# Fitting a nanobody to a Verrucomicrobiota four-helix bundle

This site on a four-helix bundle protein from a Verrucomicrobiota bacterium poses a problem of mixed chemistry. Nonpolar side chains lie among acidic and basic ones, so a binder must cover greasy surface without leaving buried polar groups unpaired. Our binder is a 118-residue nanobody, numbered sequentially rather than by an antibody scheme. Nothing here is measured: all structures and binding effects are model predictions.

Target sequence: MKTKGTATALLGGLMEPLGRCLTTASAREILAVRADDSSRRRVEELADKCNSGTLSPEERAEYQLWVEVGDCVALLQAKARRYLADQPAA

Starting nanobody: QVQLVESGGGLVQAGGSLRLSCVVSGSTSRIHSIGWYRQAPGKQRELVAAIIVLGGIEYVDSVKGRFTISKDNAKKTVYLQMNSLKPEDTADYFCNLREILAFGYSVWGQGTQVTVSS

Co-folded model of the target and the binder:
């Protein structure tokens, strides 16, 4: 089993409290979260450099942060989906 | 648009080996992870093995030491080498690809059946 990144581990510890803040409306908003265009473009640049082996140490750290942020958002969205699935009929 | 096509499933005796292939077609540079899930009848789909960008390789405990995931970037193909197969490995095996910042959205292949007989 792979050890989780620090940001993901920290967010995991917050998921119970954050889950208690959910409503049908806020869960839907969390599920609608998408990366903006500038973020997607930056990630594409870093991914291209990663694939070609030209990431600087600073760029590698930034790329890992994007990966971890994406994992954290995915975790929040999974909680939101579970919350909506547990609600009385839509 | 990214598509995944699996192959290599089949019927094999316990103790035998199979190699699954997942060919990735389409254009993507933002791969977060690519790997294999499996689903046995009446069970939920579970992770088997994945290659994670910058994060290495993950395996479910039940396959460690027996299964090996690898990739060939030139062929855009991900492999799952399955050795020492057991009847409990019987399942549909699905290739899965997640992109960075696609969050919970992922691409699935159609699946390939692996049946391990005793």
């Amino acid at each position: 089993m792979k050890t989780k990144g620090t940001a993901t581990a920290l967010l995991g510890g917050l998921m119970e409290p954050l889950g208690r803040c959910l409503t049908t409306a806020s869960a839907r908003e969390i599920l609608a979260v998408r990366a903006d265009d500038s973020s997607r473009r930056r990630v594409e640049e870093l991914a291209d450099k990663c694939n070609s082996g030209t990431l600087s140490p600073e760029e590698r750290a930034e790329y890992q942060l994007w990966v971890e942020v994406g994992d954290c958002v995915a975790l929040l969205q999974a909680k939101a989906r579970r919350y909506l699935a547990d609600q009385p009929a839509a | 648009q990214v598509q995944l096509v699996e192959s290599g499933g089949g019927l094999v005796q316990a103790g035998g080996s199979l190699r699954l292939s997942c060919v990735v077609s389409g254009s993507t540079s933002r791969i977060h992870s690519i790997g294999w899930y499996r689903q046995a009848p009446g069970k939920q789909r579970e992770l088997v093995a994945a290659i994670i960008v910058l994060g290495g390789i993950e395996y479910v405990d039940s396959v460690k030491g027996r299964f090996t995931i690898s990739k060939d970037n030139a062929k855009k193909t991900v492999y799952l080498q399955m050795n020492s197969l057991k009847p409990e490995d019987t399942a549909d095996y699905f290739c899965n690809l997640r992109e960075i910042l696609a969050f919970g959205y992922s691409v699935w292949g159609q699946g390939t059946q692996v049946t391990v007989s005793s």

## 1. I52V+G104R

The I52V+G104R variant is predicted to gain affinity over the start and becomes the running best. In CDR3, glycine only grazes target A74 and Q77, whereas arginine rests against target L31 and Q77, despite the nearby positive charge of target R81. Binder Y105 also gains packing and a hydrogen bond with target R34. CDR2 position 52 has no stable contact either way, but the mutations' contributions cannot be separated.

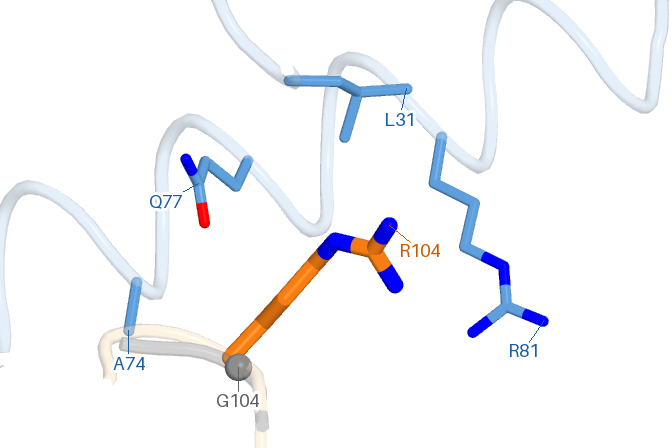
G104R, with the old side chain gray, the new one orange, and target L31, A74, Q77 and R81 blue. Each close-up shows one of several predicted models, with close polar atoms joined by dashes; some don't hold up in repeat predictions, and the text doesn't count them.

## 2. R104A

In the model, the R104A variant binds more strongly than the running best and replaces it. Alanine sits against target A74 and Q77, and its backbone hydrogen-bonds to the latter. Binder Y105 moves its hydrogen bond from target R34 to the backbone of target L31. A methyl group plausibly supplies close packing without repelling target R81.

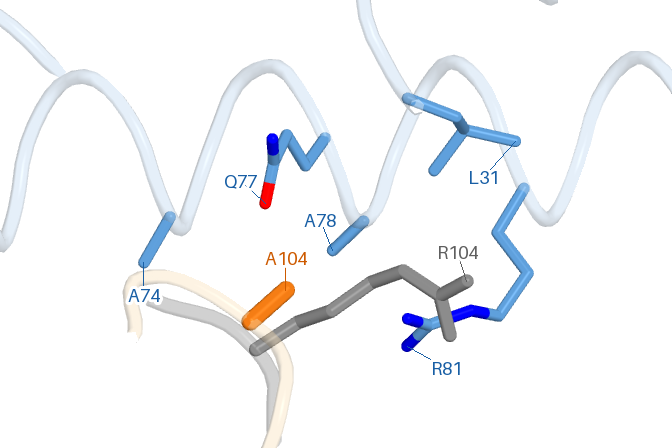
R104A beside target L31, A74, Q77, A78 and R81.

## 3. L54Y

With L54Y applied, predicted binding is roughly maintained, and leucine stays. Both side chains at this CDR2 position lie against target Y63 and Q64. Tyrosine adds a hydrogen bond to the target Q64 backbone, perhaps offset by binder V53 losing contact with target Y63.

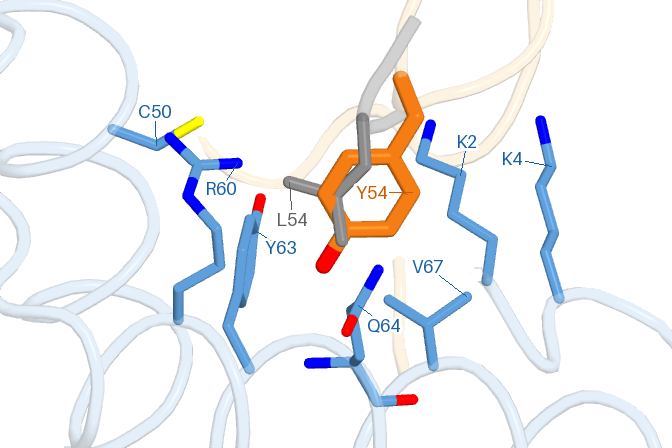
L54Y near target R60, Y63, Q64 and V67.

## 4. Y105W

Consider Y105W, which leaves computed binding about the same and is not kept. This CDR3 residue trades its hydrogen bond to the target L31 backbone for broader packing across target L31, R34 and Q77. The larger ring may compensate for the lost bond.

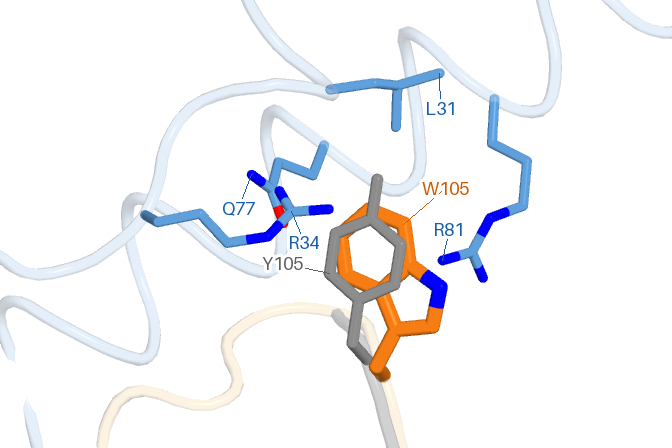
Y105W with target L31, R34, Q77 and R81.

## 5. A104G

A104G is a heavy loser for predicted binding, so alanine stays. Glycine gives up the packing against target A74 and Q77 and the backbone hydrogen bond to the latter. Binder S29 and Y105 lose their hydrogen bonds too. The methyl group probably both fills space and restrains the loop.

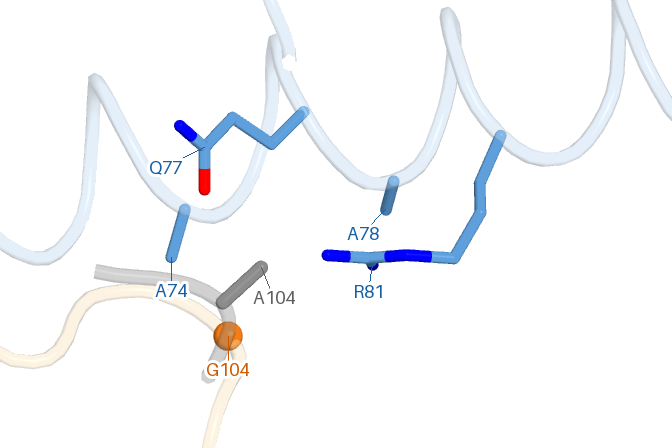
A104G facing target A74, Q77, A78 and R81.

## 6. S29A

One would expect the S29A variant to bind about as tightly as the running best, which stands. In CDR1, serine hydrogen-bonds to target D48, while alanine only skims target E44, A47 and D48. That bond seems worth little, perhaps because water can replace it.

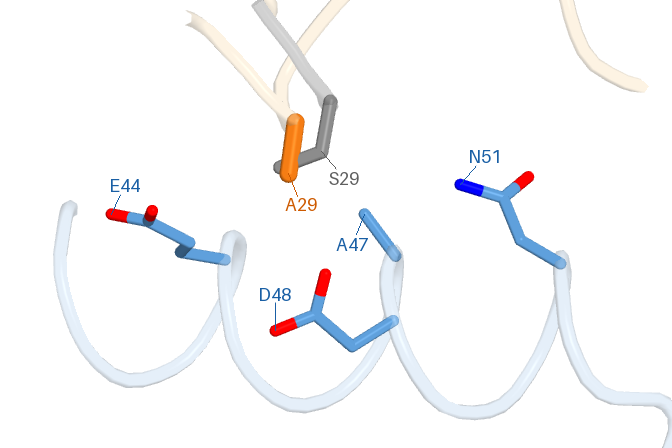
S29A near target E44, A47, D48 and N51.

## 7. L54I+Y105F

The L54I+Y105F variant loses predicted affinity and is dropped. Isoleucine still meets target Y63 and Q64, but binder V53 loses contact with target V67. Phenylalanine stays against target R34 yet lacks the hydroxyl that bonds to the target L31 backbone. Either mutation could be responsible.

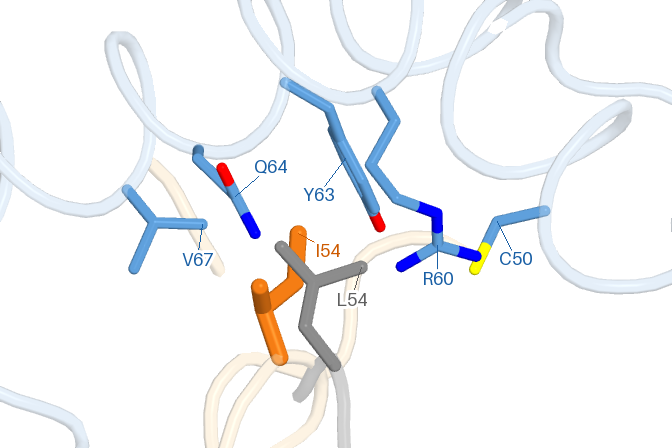
L54I beside target R60, Y63, Q64 and V67.

## 8. H32L+Y105M

As modelled, H32L+Y105M binds less strongly than the running best and is set aside. In CDR1, leucine touches target V67 but cannot make histidine's hydrogen bond to target D71. Methionine retains contact with target R34 without bonding to target L31. Both polar losses may contribute.

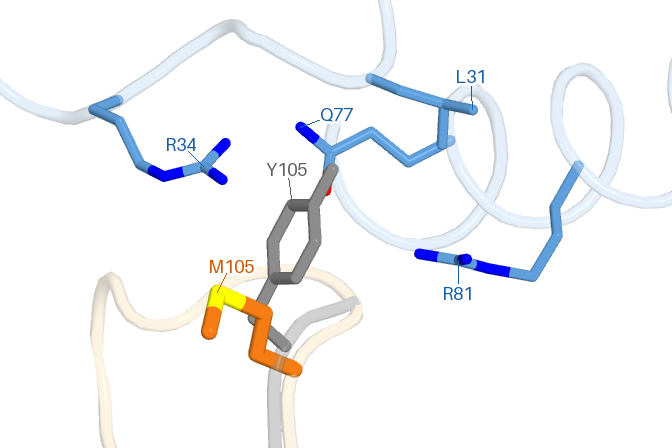
Y105M with target L31, R34, Q77 and R81.

## 9. H32N

With H32N in place, binding is predicted to hold about steady, and histidine stays. Asparagine loses the ring's packing against target D71 but preserves the hydrogen bond, suggesting that the ring itself is dispensable.

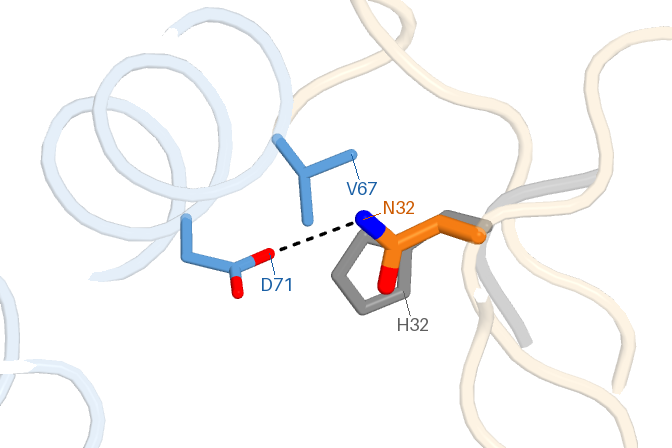
H32N next to target V67 and D71.

## 10. L101I

Consider L101I, which greatly worsens computed binding and is rejected. This CDR3 leucine nestles among target A35, S39, V43 and W66. Isoleucine exchanges target S39 for R40, and neighboring binder I100 shifts from target V67 to W66. These modest changes do not readily explain so large a loss, though branching nearer the backbone may strain the fit.

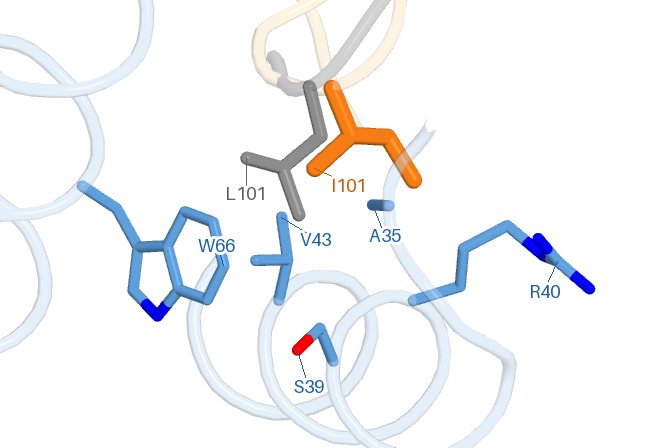
L101I among target A35, S39, R40, V43 and W66.

## 11. L101I+Y105R

L101I+Y105R counts as a major loss for predicted binding and is discarded. The model cannot place this variant reliably, so what becomes of the leucine's pocket and the tyrosine's contacts with target L31 and R34 is unknown. L101I is already very damaging alone, leaving arginine's share unclear.

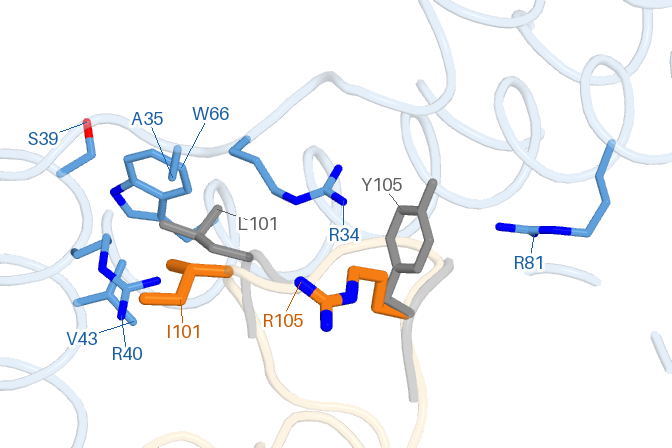
L101I+Y105R with target R34, A35, V43, W66 and R81.

## 12. S29G+Y105V

One would expect S29G+Y105V to bind far more weakly than the running best, and neither mutation is kept. Glycine forfeits the hydrogen bond to target D48. Valine loses hold of target L31 and R34, and binder A104 stops packing against target Q77. Since S29A is tolerated, valine is the likelier cause, though glycine's flexibility could matter too.

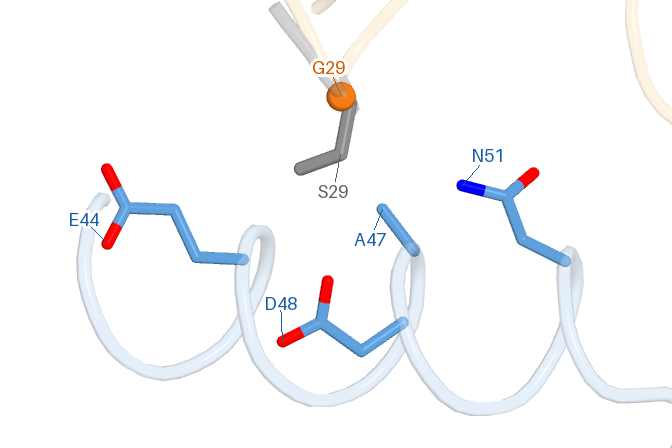
S29G near target E44, A47, D48 and N51.

## 13. V53I+F103N

The V53I+F103N variant loses much of its predicted affinity and is dropped. No trustworthy complex emerges. In the running best, V53 in CDR2 touches target Y63 and V67, while F103 in CDR3 covers target V33, R34, A35, G70, V73 and A74. A small amide probably cannot replace that ring, although V53I may share the blame.

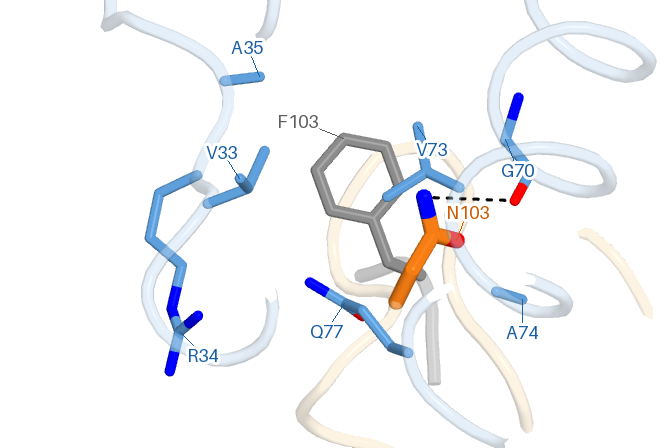
F103N with target V33, R34, A35, G70, V73 and A74.

## 14. H32K

The H32K variant is computed to bind about as strongly as the running best, which is retained. Lysine replaces histidine's hydrogen bond with a salt bridge to target D71 and touches target V67. However, binder R98 loses its own bridge to that aspartate, so one ion pair appears simply to displace another.

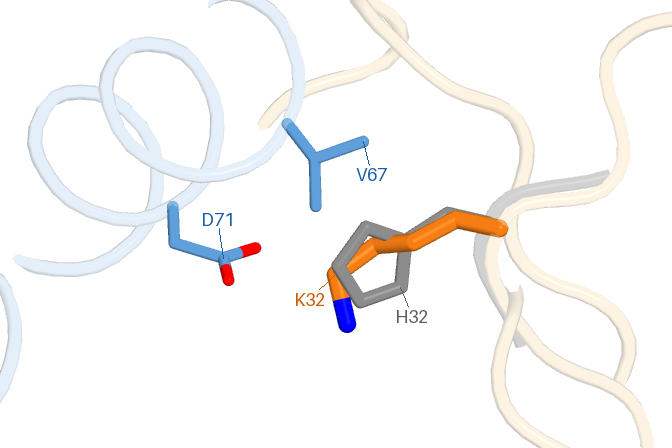
H32K next to target V67 and D71.

## 15. L54G

With L54G applied, predicted binding is essentially maintained, and the mutation is not adopted. Glycine abandons target Y63 and Q64 and merely brushes target K4. Leucine's packing here apparently contributes little overall.

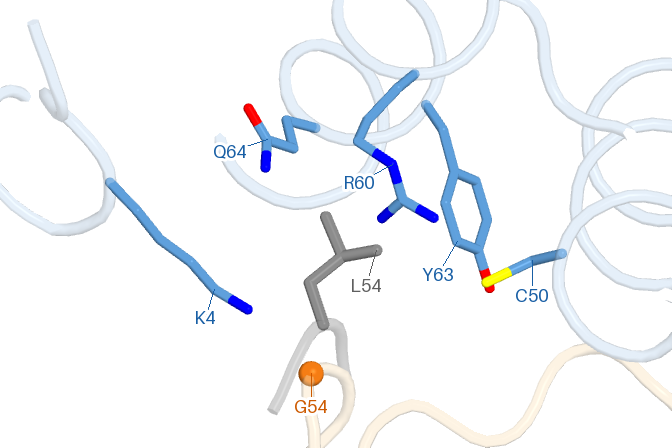
L54G near target K4, R60, Y63 and Q64.

## 16. R30A

Consider R30A, which improves modelled binding and joins the running best. The CDR1 arginine lies against target V43 and E44, whereas alanine hydrogen-bonds to target E44 through its backbone. Binder S29 switches from target D48 to E44, and binder L101 gains contact with target R40. Arginine approaches that same positive residue in some earlier structures, so relief of repulsion may help.

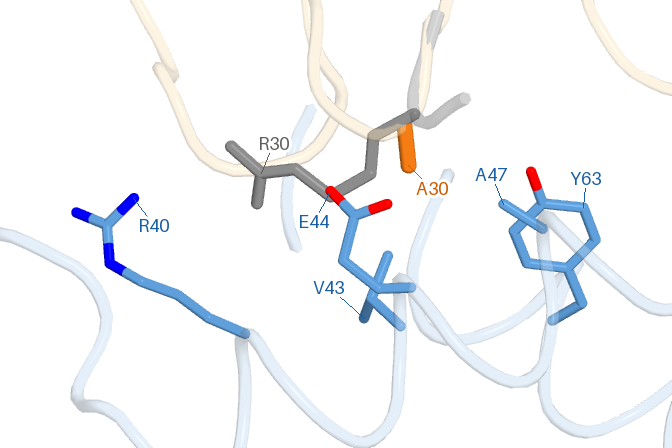
R30A beside target R40, V43, E44, A47 and Y63.

## 17. S29D+I100K

S29D+I100K is a severe setback for predicted binding and is rejected. Its placement is too uncertain to assign contacts. Aspartate would put a negative charge where serine bonds to target E44, and lysine a positive one where the CDR3 isoleucine meets target V43, Y63 and V67. Either mismatch could explain the loss.

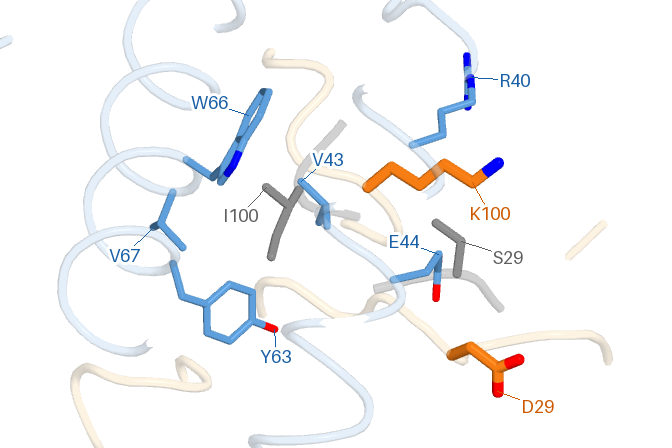
S29D+I100K laid onto the earlier design's pose, with target V43, E44, Y63 and V67.

## 18. V53L+F103Q

One would expect V53L+F103Q to bind much more weakly, so the running best stands. The model finds no dependable binding arrangement. Glutamine would bring a polar group to the ring's seat around target G70, V73 and A74, while leucine might crowd target Y63 and V67. Neither mutation is tested alone.

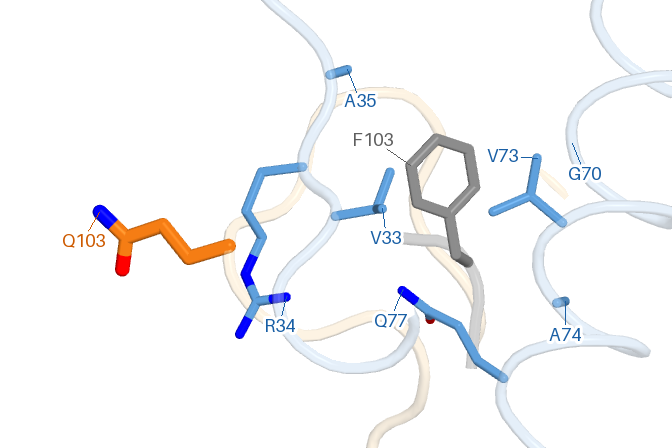
F103Q laid onto the earlier design's pose, with target R34, A35, G70, V73 and A74.

## The overall best and what this target wants

The best is design 16, which carries R30A+I52V+G104A relative to the start. It is predicted to bind far better than the starting nanobody, with a confidently modelled interface.

Final nanobody: QVQLVESGGGLVQAGGSLRLSCVVSGSTSAIHSIGWYRQAPGKQRELVAAIVVLGGIEYVDSVKGRFTISKDNAKKTVYLQMNSLKPEDTADYFCNLREILAFAYSVWGQGTQVTVSS

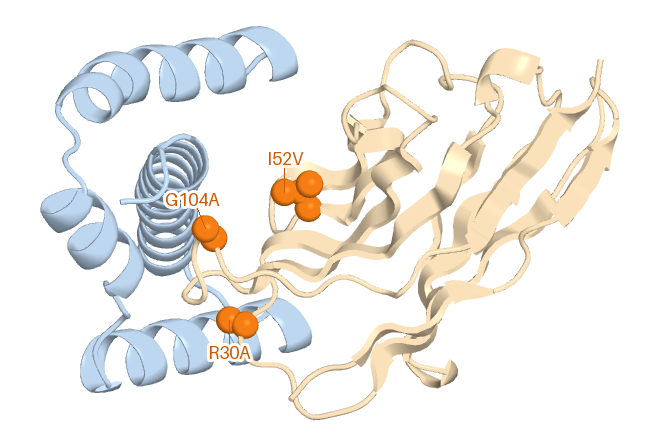
The final complex, with the target pale blue, the binder pale orange, and side chains that differ from the start as orange spheres.

The predictions favor a nonpolar CDR3 core with a precise shape. Binder position 101 wants leucine rather than isoleucine against target A35, V43 and W66. Binder position 104 prefers alanine to glycine or arginine beside target A74 and Q77. Binder I100 and F103, supported by V53 in CDR2, also appear to carry the interface, although the evidence comes from paired mutations. Polar or charged replacements at 100 and 103 are best avoided.

Around that core, the predictions favor tyrosine or tryptophan at binder position 105, facing target L31 and R34. At binder position 32, the hydrogen-bond donors histidine, asparagine and lysine suit target D71 about equally. Alanine is preferred to arginine at binder position 30, as at 104, which suggests keeping positive charge away from target R40 and R81. Binder position 54 tolerates very different sizes and position 29 accepts alanine, so a visible contact does not always add predicted affinity.